# Reading the interface between a minibinder and 5-formyltetrahydrofolate cyclo-ligase

The starting design is a helical minibinder of 91 residues that rests its fifth helix against the target, a bacterial 5-formyltetrahydrofolate cyclo-ligase, with helices 3 and 4 making smaller contacts.

Target sequence: MDKKGLRRNIIKKMKSYDKEQKYLADEWLAKKLYQSEAYRKANTIGFVLSMPHEVNTYPIITHSLNNNKKIFVPETNYQQQDMTFKQLLSIEDIEKDSKGIYHSISPVGTTNKMDLVVVPGVAFDKLGYRIGYGGGYYDRFLSQHKCNTVSLLYDFQLAQFNIEPHDQPVEQLIIYHNKVVEE

Starting design: MTFEEALKKKSEENGVEISEFPPNALALFEKMYNGTMTESEYEELAEAAAKGEISLAVLEVMVDVLDEKGDDPNAFIIEVKLSEAEAKEAQ

The two are predicted to dock like this:
Amino acid sequence: MDKKGLRRNIIKKMKSYDKEQKYLADEWLAKKLYQSEAYRKANTIGFVLSMPHEVNTYPIITHSLNNNKKIFVPETNYQQQDMTFKQLLSIEDIEKDSKGIYHSISPVGTTNKMDLVVVPGVAFDKLGYRIGYGGGYYDRFLSQHKCNTVSLLYDFQLAQFNIEPHDQPVEQLIIYHNKVVEE
Amino acid sequence: MTFEEALKKKSEENGVEISEFPPNALALFEKMYNGTMTESEYEELAEAAAKGEISLAVLEVMVDVLDEKGDDPNAFIIEVKLSEAEAKEAQ
């Protein structure tokens, strides 16, 4: 299956994921993140502002803010096809940009230096390589900026695919495996 | 693949007629596919999607058209609009 077909199939699986199961998965993933050494040692953390079908980052961002972490969310430069991270002081400090994408409106600056980035993706292999939504933003960011990385994912986001020379893997995967399916 | 070829292919695969595209949204989407959108045109498309003027079925075709092109960062932009529209409908 090529990368386009794989991306589409996994997104459809995420969108059809049972809401109750998703809630349990997201809760489990958040707890595992909080317990990780990378998270506990980090003072500055990058998160995405998740879409409804993605692993829900909103409770994680709120928890992190309440536990004295400095939180940064992506600020995309669409013309340069590049991104930086802008500090988010409160979960209420978000607004849609001209393309309808949420970004931080906190009155603070941007950075490309963070202790930890929680990296999103659609598909992951077991080595930490990813297929995203296109454009290669995280691969470029990670090639240019050294930081610890972790991704949170559901088990059906695991896949096998060809790796390109410029691709950058994440250091750690936290994977929610569905509980044993009752018949 | 040209915009017309990709659009025809994905519209047929999804069972969506081209007439289901609002004419302004179709024109904007062609510019998006060809990489010629201005900032105000992105705002115009985003506003149309937020107002529900672009159906879920049409948004799905738009995503599929951009996926067929491959490695287009606008696929993420449309995916966000689709995800939000789906979530709003589920409420």
């Amino acid at each position: 299956m090529d990368k386009k077909g794989l991306r589409r199939n996994i997104i459809k699986k995420m969108k059809s994921y049972d809401k109750e199961q998703k809630y349990l998965a997201d809760e489990w993933l958040a707890k595992k993140l909080y317990q990780s050494e990378a998270y506990r040692k980090a003072n500055t953390i990058g998160f995405v502002l998740s879409m409804p079908h993605e692993v829900n980052t909103y409770p994680i961002i709120t928890h992190s803010l309440n536990n004295n972490k400095k939180i940064f969310v992506p600020e995309t430069n669409y013309q340069q096809q590049d991104m930086t991270f802008k500090q988010l002081l409160s979960i209420e400090d978000i607004e849609k940009d001209s393309k309808g994408i949420y970004h931080s409106i906190s009155p603070v600056g941007t950075t490309n230096k963070m202790d930890l980035v929680v990296v999103p993706g659609v598909a992951f292999d077991k080595l930490g390589y990813r297929i995203g939504y296109g454009g290669g933003y995280y691969d470029r960011f990670l090639s240019q900026h050294k930081c610890n990385t972790v991704s949170l994912l559901y088990d059906f986001q695991l896949a096998q695919f060809n790796i390109e020379p410029h691709d950058q893997p994440v250091e750690q995967l936290i994977i929610y495996h569905n509980k044993v399916v009752e018949e | 693949m040209t915009f017309e070829e990709a659009l025809k292919k994905k519209s047929e695969e999804n069972g969506v007629e081209i007439s289901e595209f609002p004419p302004n949204a179709l024109a904007l989407f062609e510019k998006m596919y060809n990489g010629t959108m201005t900032e105000s045109e992105y705002e115009e498309l985003a506003e149309a999607a937020a107002k529900g003027e672009i159906s879920l079925a049409v948004l799905e075709v738009m995503v599929d058209v951009l996926d067929e092109k491959g490695d287009d960062p606008n696929a993420f932009i449309i995916e966000v609009k689709l995800s939000e529209a789906e979530a709003k409908e589920a409420q």

On helix 5, binder F76 and V80 lie against the target's M51 and I101, while binder E79 and E86 pair with target K15, and binder E84 with target K96. Helix 3 meets the target loop that carries S98 and K99, and helix 4 reaches the target's K4 and R7.

All structures and outcomes here are computed, and none has been confirmed by experiment. Each mutant is built on and compared with the baseline, the best design so far.

## The flanks of helices 3 and 4

What happens when D64E lengthens an acidic side chain on the binder's helix 4 by one carbon?

Result: Predicted affinity rises, and this mutant becomes the baseline. D64 only grazes target R8, and E64 has no lasting contact with the target. Some way off, binder S83 comes to rest on target M51, but the contacts offer no clear reason for the gain.

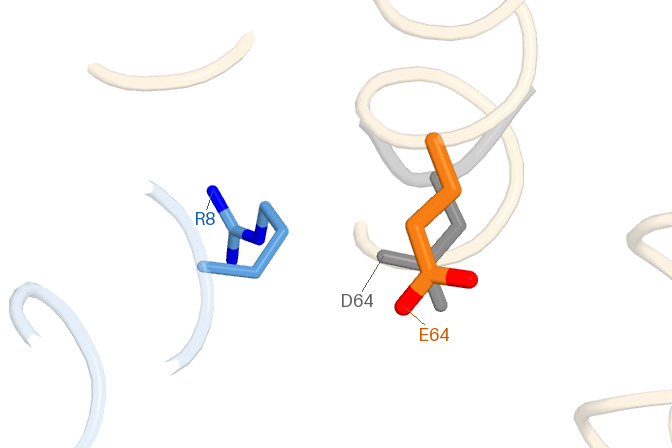
Binder mutation D64E beside target R8, with the old side chain in gray, the new one in orange and the target in blue. The close-ups each come from a single predicted structure, whose polar contacts are dashed; only those that persist from model to model count as bonds in the text.

What does a charge reversal on helix 3, K51E, do?

Result: Predicted affinity is essentially unchanged, and the baseline keeps K51. Neither side chain holds a contact with the target, which probably explains the indifference. Binder I77 slips off target Y78 at no apparent cost.

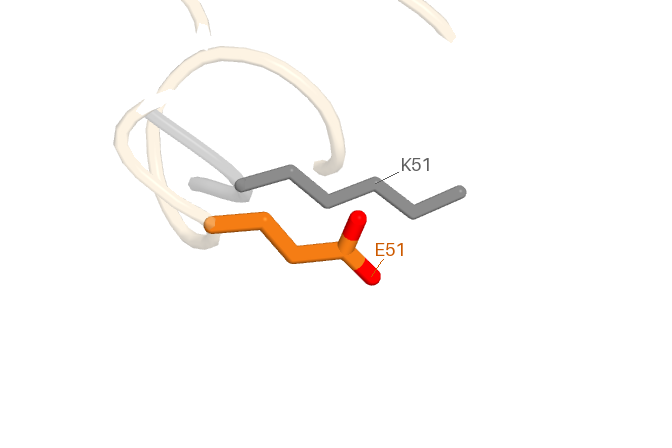
Binder mutation K51E, with no target residue near enough to draw.

## The hydrophobic patch and its surroundings

F76Y adds a hydroxyl to the ring in the middle of the binder's helix 5. How does the interface respond?

Result: The mutant is predicted to bind more tightly and takes over as the baseline. Tyrosine lies against the same target residues as phenylalanine, M51, I101 and Y133, so this largely nonpolar patch seems to have room for a slightly bigger aromatic group. Binder E84 also gains a contact with target P52. No hydrogen bond from the hydroxyl to the target appears, so its role is unclear.

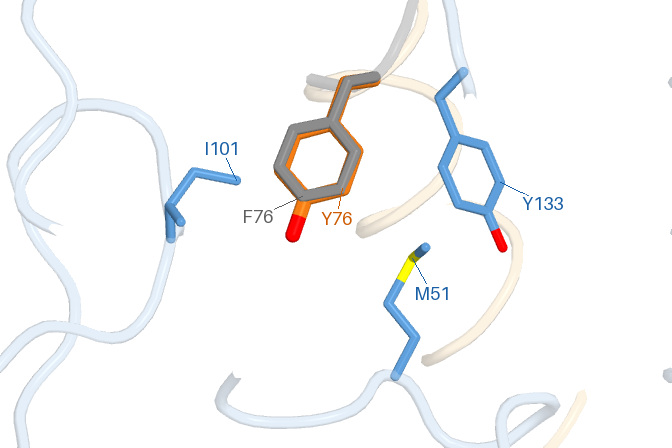
Binder mutation F76Y with target M51, I101 and Y133.

Suppose A46F puts a ring in place of a methyl group on helix 3. What follows?

Result: Predicted affinity falls, so A46 stays. The alanine brushes target S98, K99 and G100, whereas the phenylalanine brushes only K99. Binder E39 loses its packing against target S98, binder E43 loses its backbone hydrogen bond to that residue, and binder E84 leaves target P52. The ring probably wedges helix 3 away from the loop.

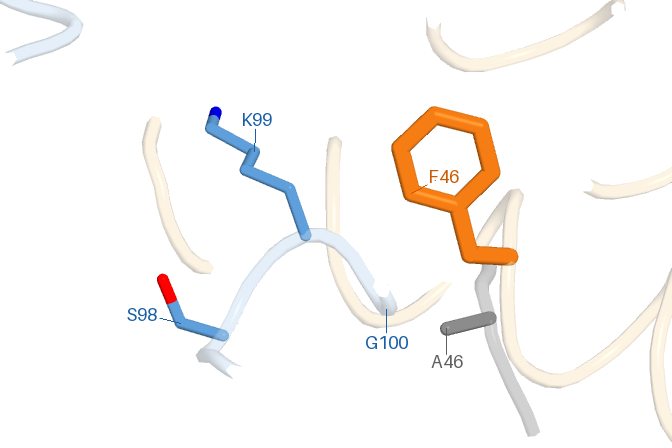
Binder mutation A46F with target S98, K99 and G100.

How does V63W, a swap of valine for tryptophan on helix 4, fare?

Result: This mutant is predicted to bind far more weakly and is set aside. V63 is only in light contact with target R8. W63 presses on target R7 and Y133 and hydrogen-bonds to the backbone of Y133, while binder E64 picks up a salt bridge to target R8.

Elsewhere, however, binder Y76 comes off target M51, binder E79 loses its salt bridge to target R8, and binder E39 parts from target S98. The likely reading is that making room for the tryptophan shifts the binder, and the new contacts do not repay those lost.

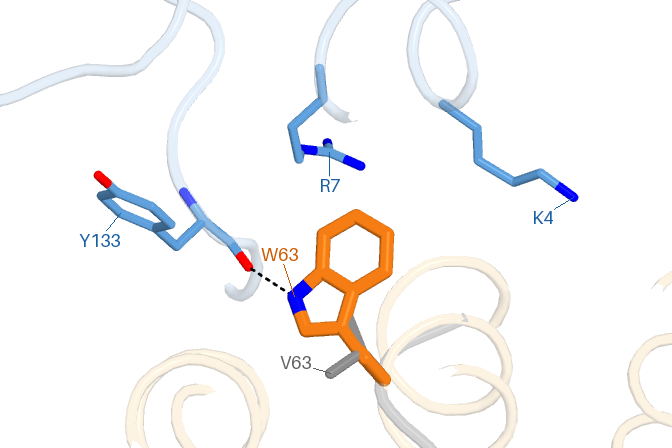
Binder mutation V63W with target K4, R7 and Y133, the old binder being laid onto the new pose.

## Along helix 5

Does it matter if V80L exchanges one branched nonpolar side chain for a longer one?

Result: Predicted affinity holds about level, and V80 is retained. Leucine sits on target M51 and I101 just as valine does, and binder S83 trades target M51 for P52. Either side chain appears to cover this part of the patch adequately.

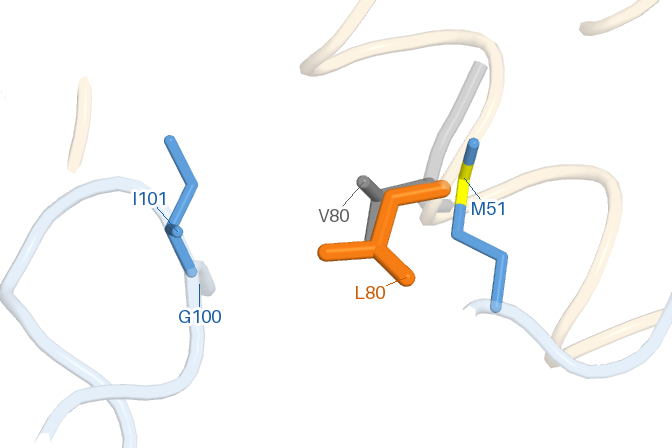
Binder mutation V80L with target M51, G100 and I101.

One turn farther along the helix, what is the effect of E84A?

Result: Predicted affinity falls, and the baseline keeps its glutamate. E84 forms a salt bridge with target K96 and lies against target P52. Alanine cannot pair with the lysine and scarcely reaches the proline. Both charge and length may matter, since this mutation removes them together.

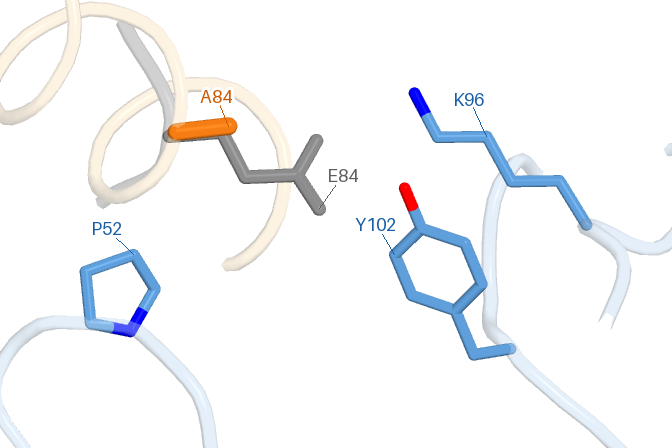
Binder mutation E84A with target P52, K96 and Y102.

Near the start of helix 5, P73E replaces proline with glutamate. Which way, if any, does the prediction move?

Result: Predicted affinity rises, and E73 joins the baseline. Where the proline rests on target Y137, the glutamate hydrogen-bonds to it and leans on target Y78. A flexible side chain with a polar tip plausibly suits these tyrosines, which offer both rings and hydroxyls.

Other changes may contribute. Binder D67 gains a backbone hydrogen bond with target K4 and binder D72 meets target G134, although binder I77 loses target Y78 and I101, and binder E79 loses target I11.

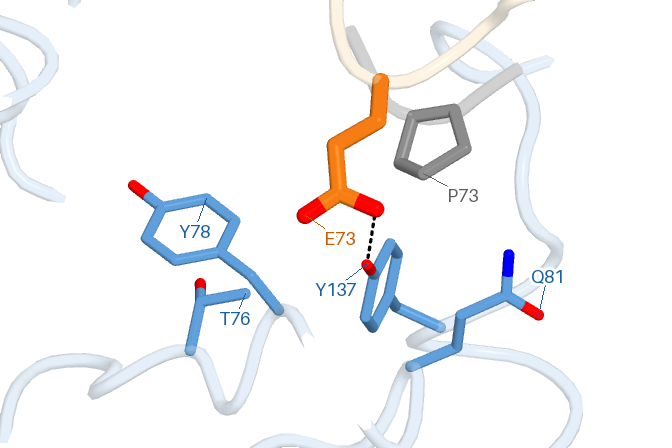
Binder mutation P73E with target T76, Y78, Q81 and Y137.

E79D keeps the charge and removes one carbon. What does that change?

Result: Predicted affinity falls sharply, so E79 remains. The glutamate forms salt bridges with target R8 and K15 and lies along target Y133. Of these, aspartate keeps only K15, and binder S83 also loses touch with target M51. The position seems to need reach as well as negative charge.

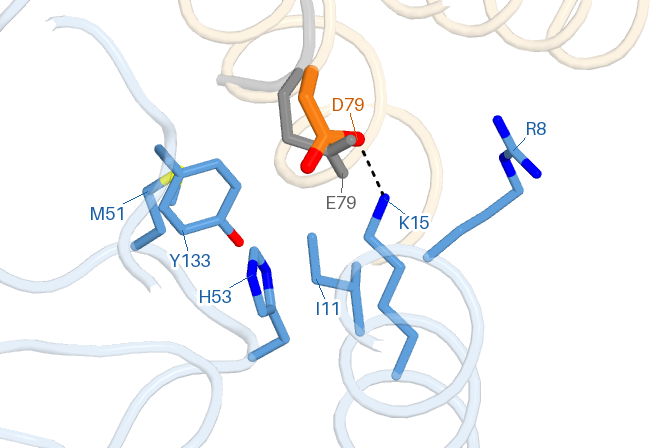
Binder mutation E79D among target residues including R8, K15 and Y133.

## The loop-facing side and the scaffold

Back on helix 3, what comes of reversing a charge with E43K?

Result: The mutant is predicted to bind about as tightly as the baseline, which stays as it is. Binder residue 43 hydrogen-bonds to target S98 backbone to backbone, and lysine preserves that bond, perhaps the reason the side chain matters little. The packing of E43 against that serine is lost, while binder D67 gains a salt bridge with target R8.

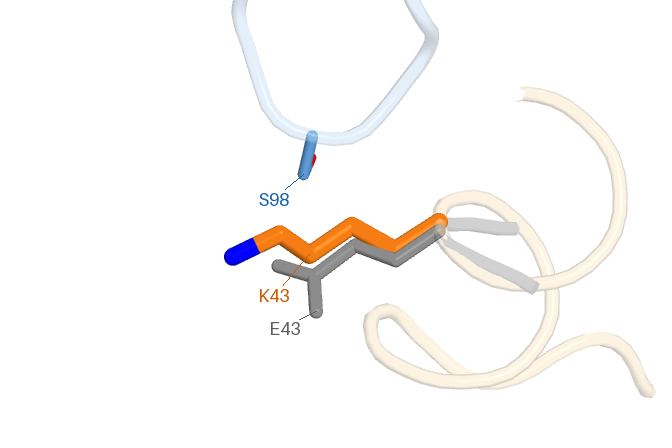
Binder mutation E43K with target S98.

And S11A, which removes a hydroxyl from the binder's helix 1?

Result: Predicted affinity hardly moves, and the mutation is not carried forward. Neither serine nor alanine engages the target. The salt bridge between binder D67 and target R8 appears here too, again without a clear benefit.

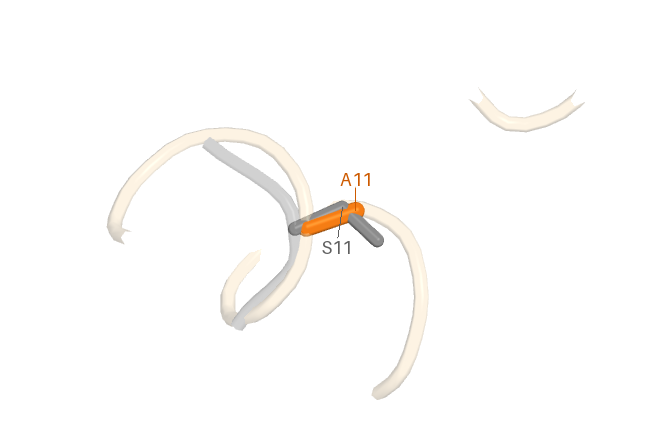
Binder mutation S11A, with no target residue close enough to be shown.

What if Y42R puts arginine in place of tyrosine on helix 3?

Result: The design is predicted to bind more weakly, and the baseline is unchanged. Both side chains lie against target K99, but arginine brings a positive charge close to that lysine. Binder E39 and E43 also stop packing against target S98, as might be expected if repulsion loosens the helix from the loop.

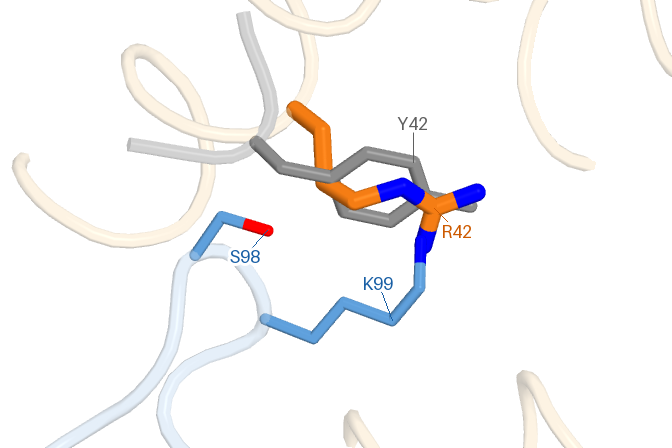
Binder mutation Y42R with target S98 and K99.

Now take three binder mutations at once: Y42E on helix 3, S55P in a loop and Y76W on helix 5. What is their combined effect?

Result: Predicted affinity rises, and all three enter the baseline. E42 still lies against target K99, and it adds a salt bridge to that lysine and a hydrogen bond to target S98. Set beside the arginine mutant, this suggests that the loop prefers an acidic partner.

Binder residue 55 has no lasting target contact as serine or proline. W76 keeps target I101 and Y133 but gives up M51. Meanwhile binder D67 pairs with target R8, and binder I77 returns to target I101. Because the mutations arrive together, the gain cannot be assigned to any one of them.

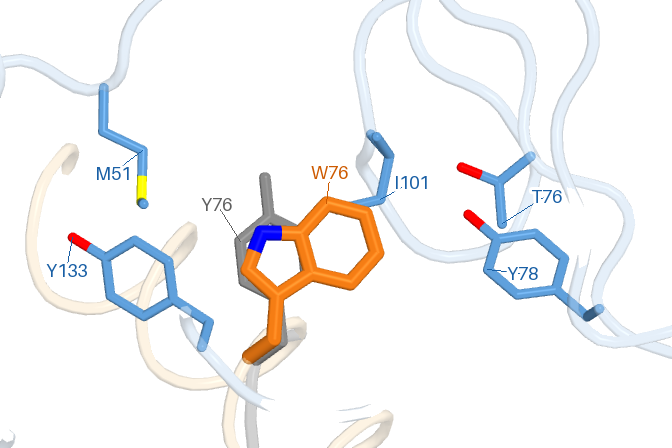
Binder mutation Y76W with target M51, T76, Y78, I101 and Y133.

## The polar contacts of helix 5

What happens when K81Q replaces a charged side chain on the binder with a neutral amide?

Result: Predicted affinity stays much the same, and the baseline keeps K81. Glutamine hydrogen-bonds to the backbone of target K99 as lysine does, so the positive charge seems dispensable. Binder I77 loses its contact with target I101 without an evident penalty.

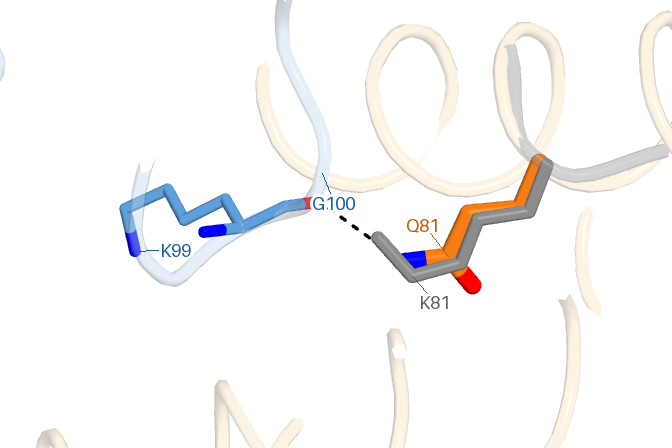
Binder mutation K81Q with target K99 and G100.

Two residues along, how does S83F, from serine to phenylalanine, turn out?

Result: Predicted affinity falls steeply, and S83 is kept. The serine touches target M51 and hydrogen-bonds to both the backbone and the side chain of target H53. Phenylalanine spreads across target I11, K15, M51 and H53 but makes neither bond.

Binder E79 gains a salt bridge with target R7 as binder D67 loses its own, binder E42 loses its hydrogen bond to target S98, and binder I77 leaves target I101. Broader packing apparently cannot make up for the missing hydrogen bonds and the disturbed fit.

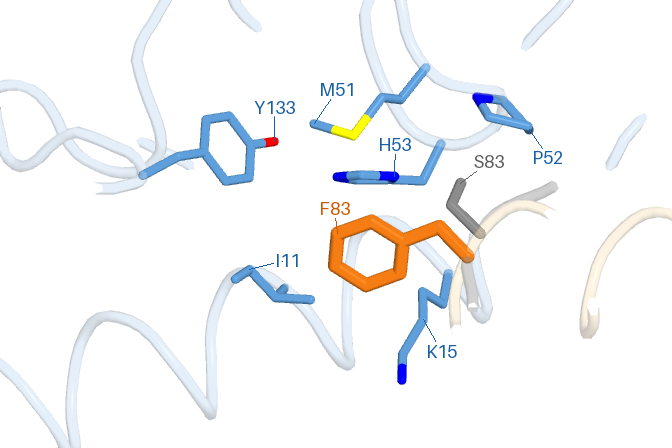
Binder mutation S83F among target residues including I11, K15, M51 and H53.

## The whole interface

The best design overall is the baseline reached with the triple mutant. It differs from the start by Y42E, S55P, D64E, P73E and F76W, the last by way of tyrosine. It is predicted to bind far more tightly than the starting design, and its interface is modelled with confidence.

Final design: MTFEEALKKKSEENGVEISEFPPNALALFEKMYNGTMTESEEEELAEAAAKGEIPLAVLEVMVEVLDEKGDDENAWIIEVKLSEAEAKEAQ

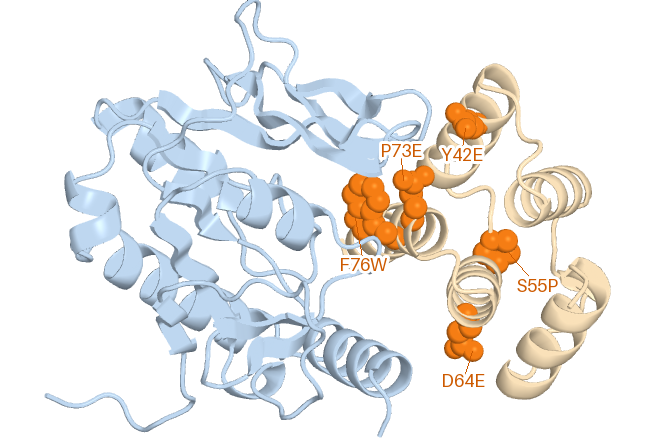
The final complex, with the target in pale blue, the binder in pale orange and the side chains that differ from the start as orange spheres.

What, then, does this target want from a binder? The predictions favor an interface carried by helix 5, with an aromatic residue at binder position 76 against target I101 and Y133, and valine or leucine at 80 against target M51 and I101. Tyrosine outdoes phenylalanine at 76, while tryptophan is supported only in combination.

Around that center, they favor glutamates on the binder: E73 for target Y78 and Y137, E79 for target K15 and Y133, and E84 for target K96 and P52. Binder E42 probably suits target K99, and binder E64 is preferred for reasons the contacts leave open. Binder position 83 calls for a small hydrogen-bonding side chain facing target H53, while 81 accepts lysine or glutamine.

The changes to avoid on the binder, by these predictions, are shorter side chains at 79 and 84, a positive charge at 42, and large rings at 46, 63 and 83, where added bulk comes with lost contacts elsewhere in the interface.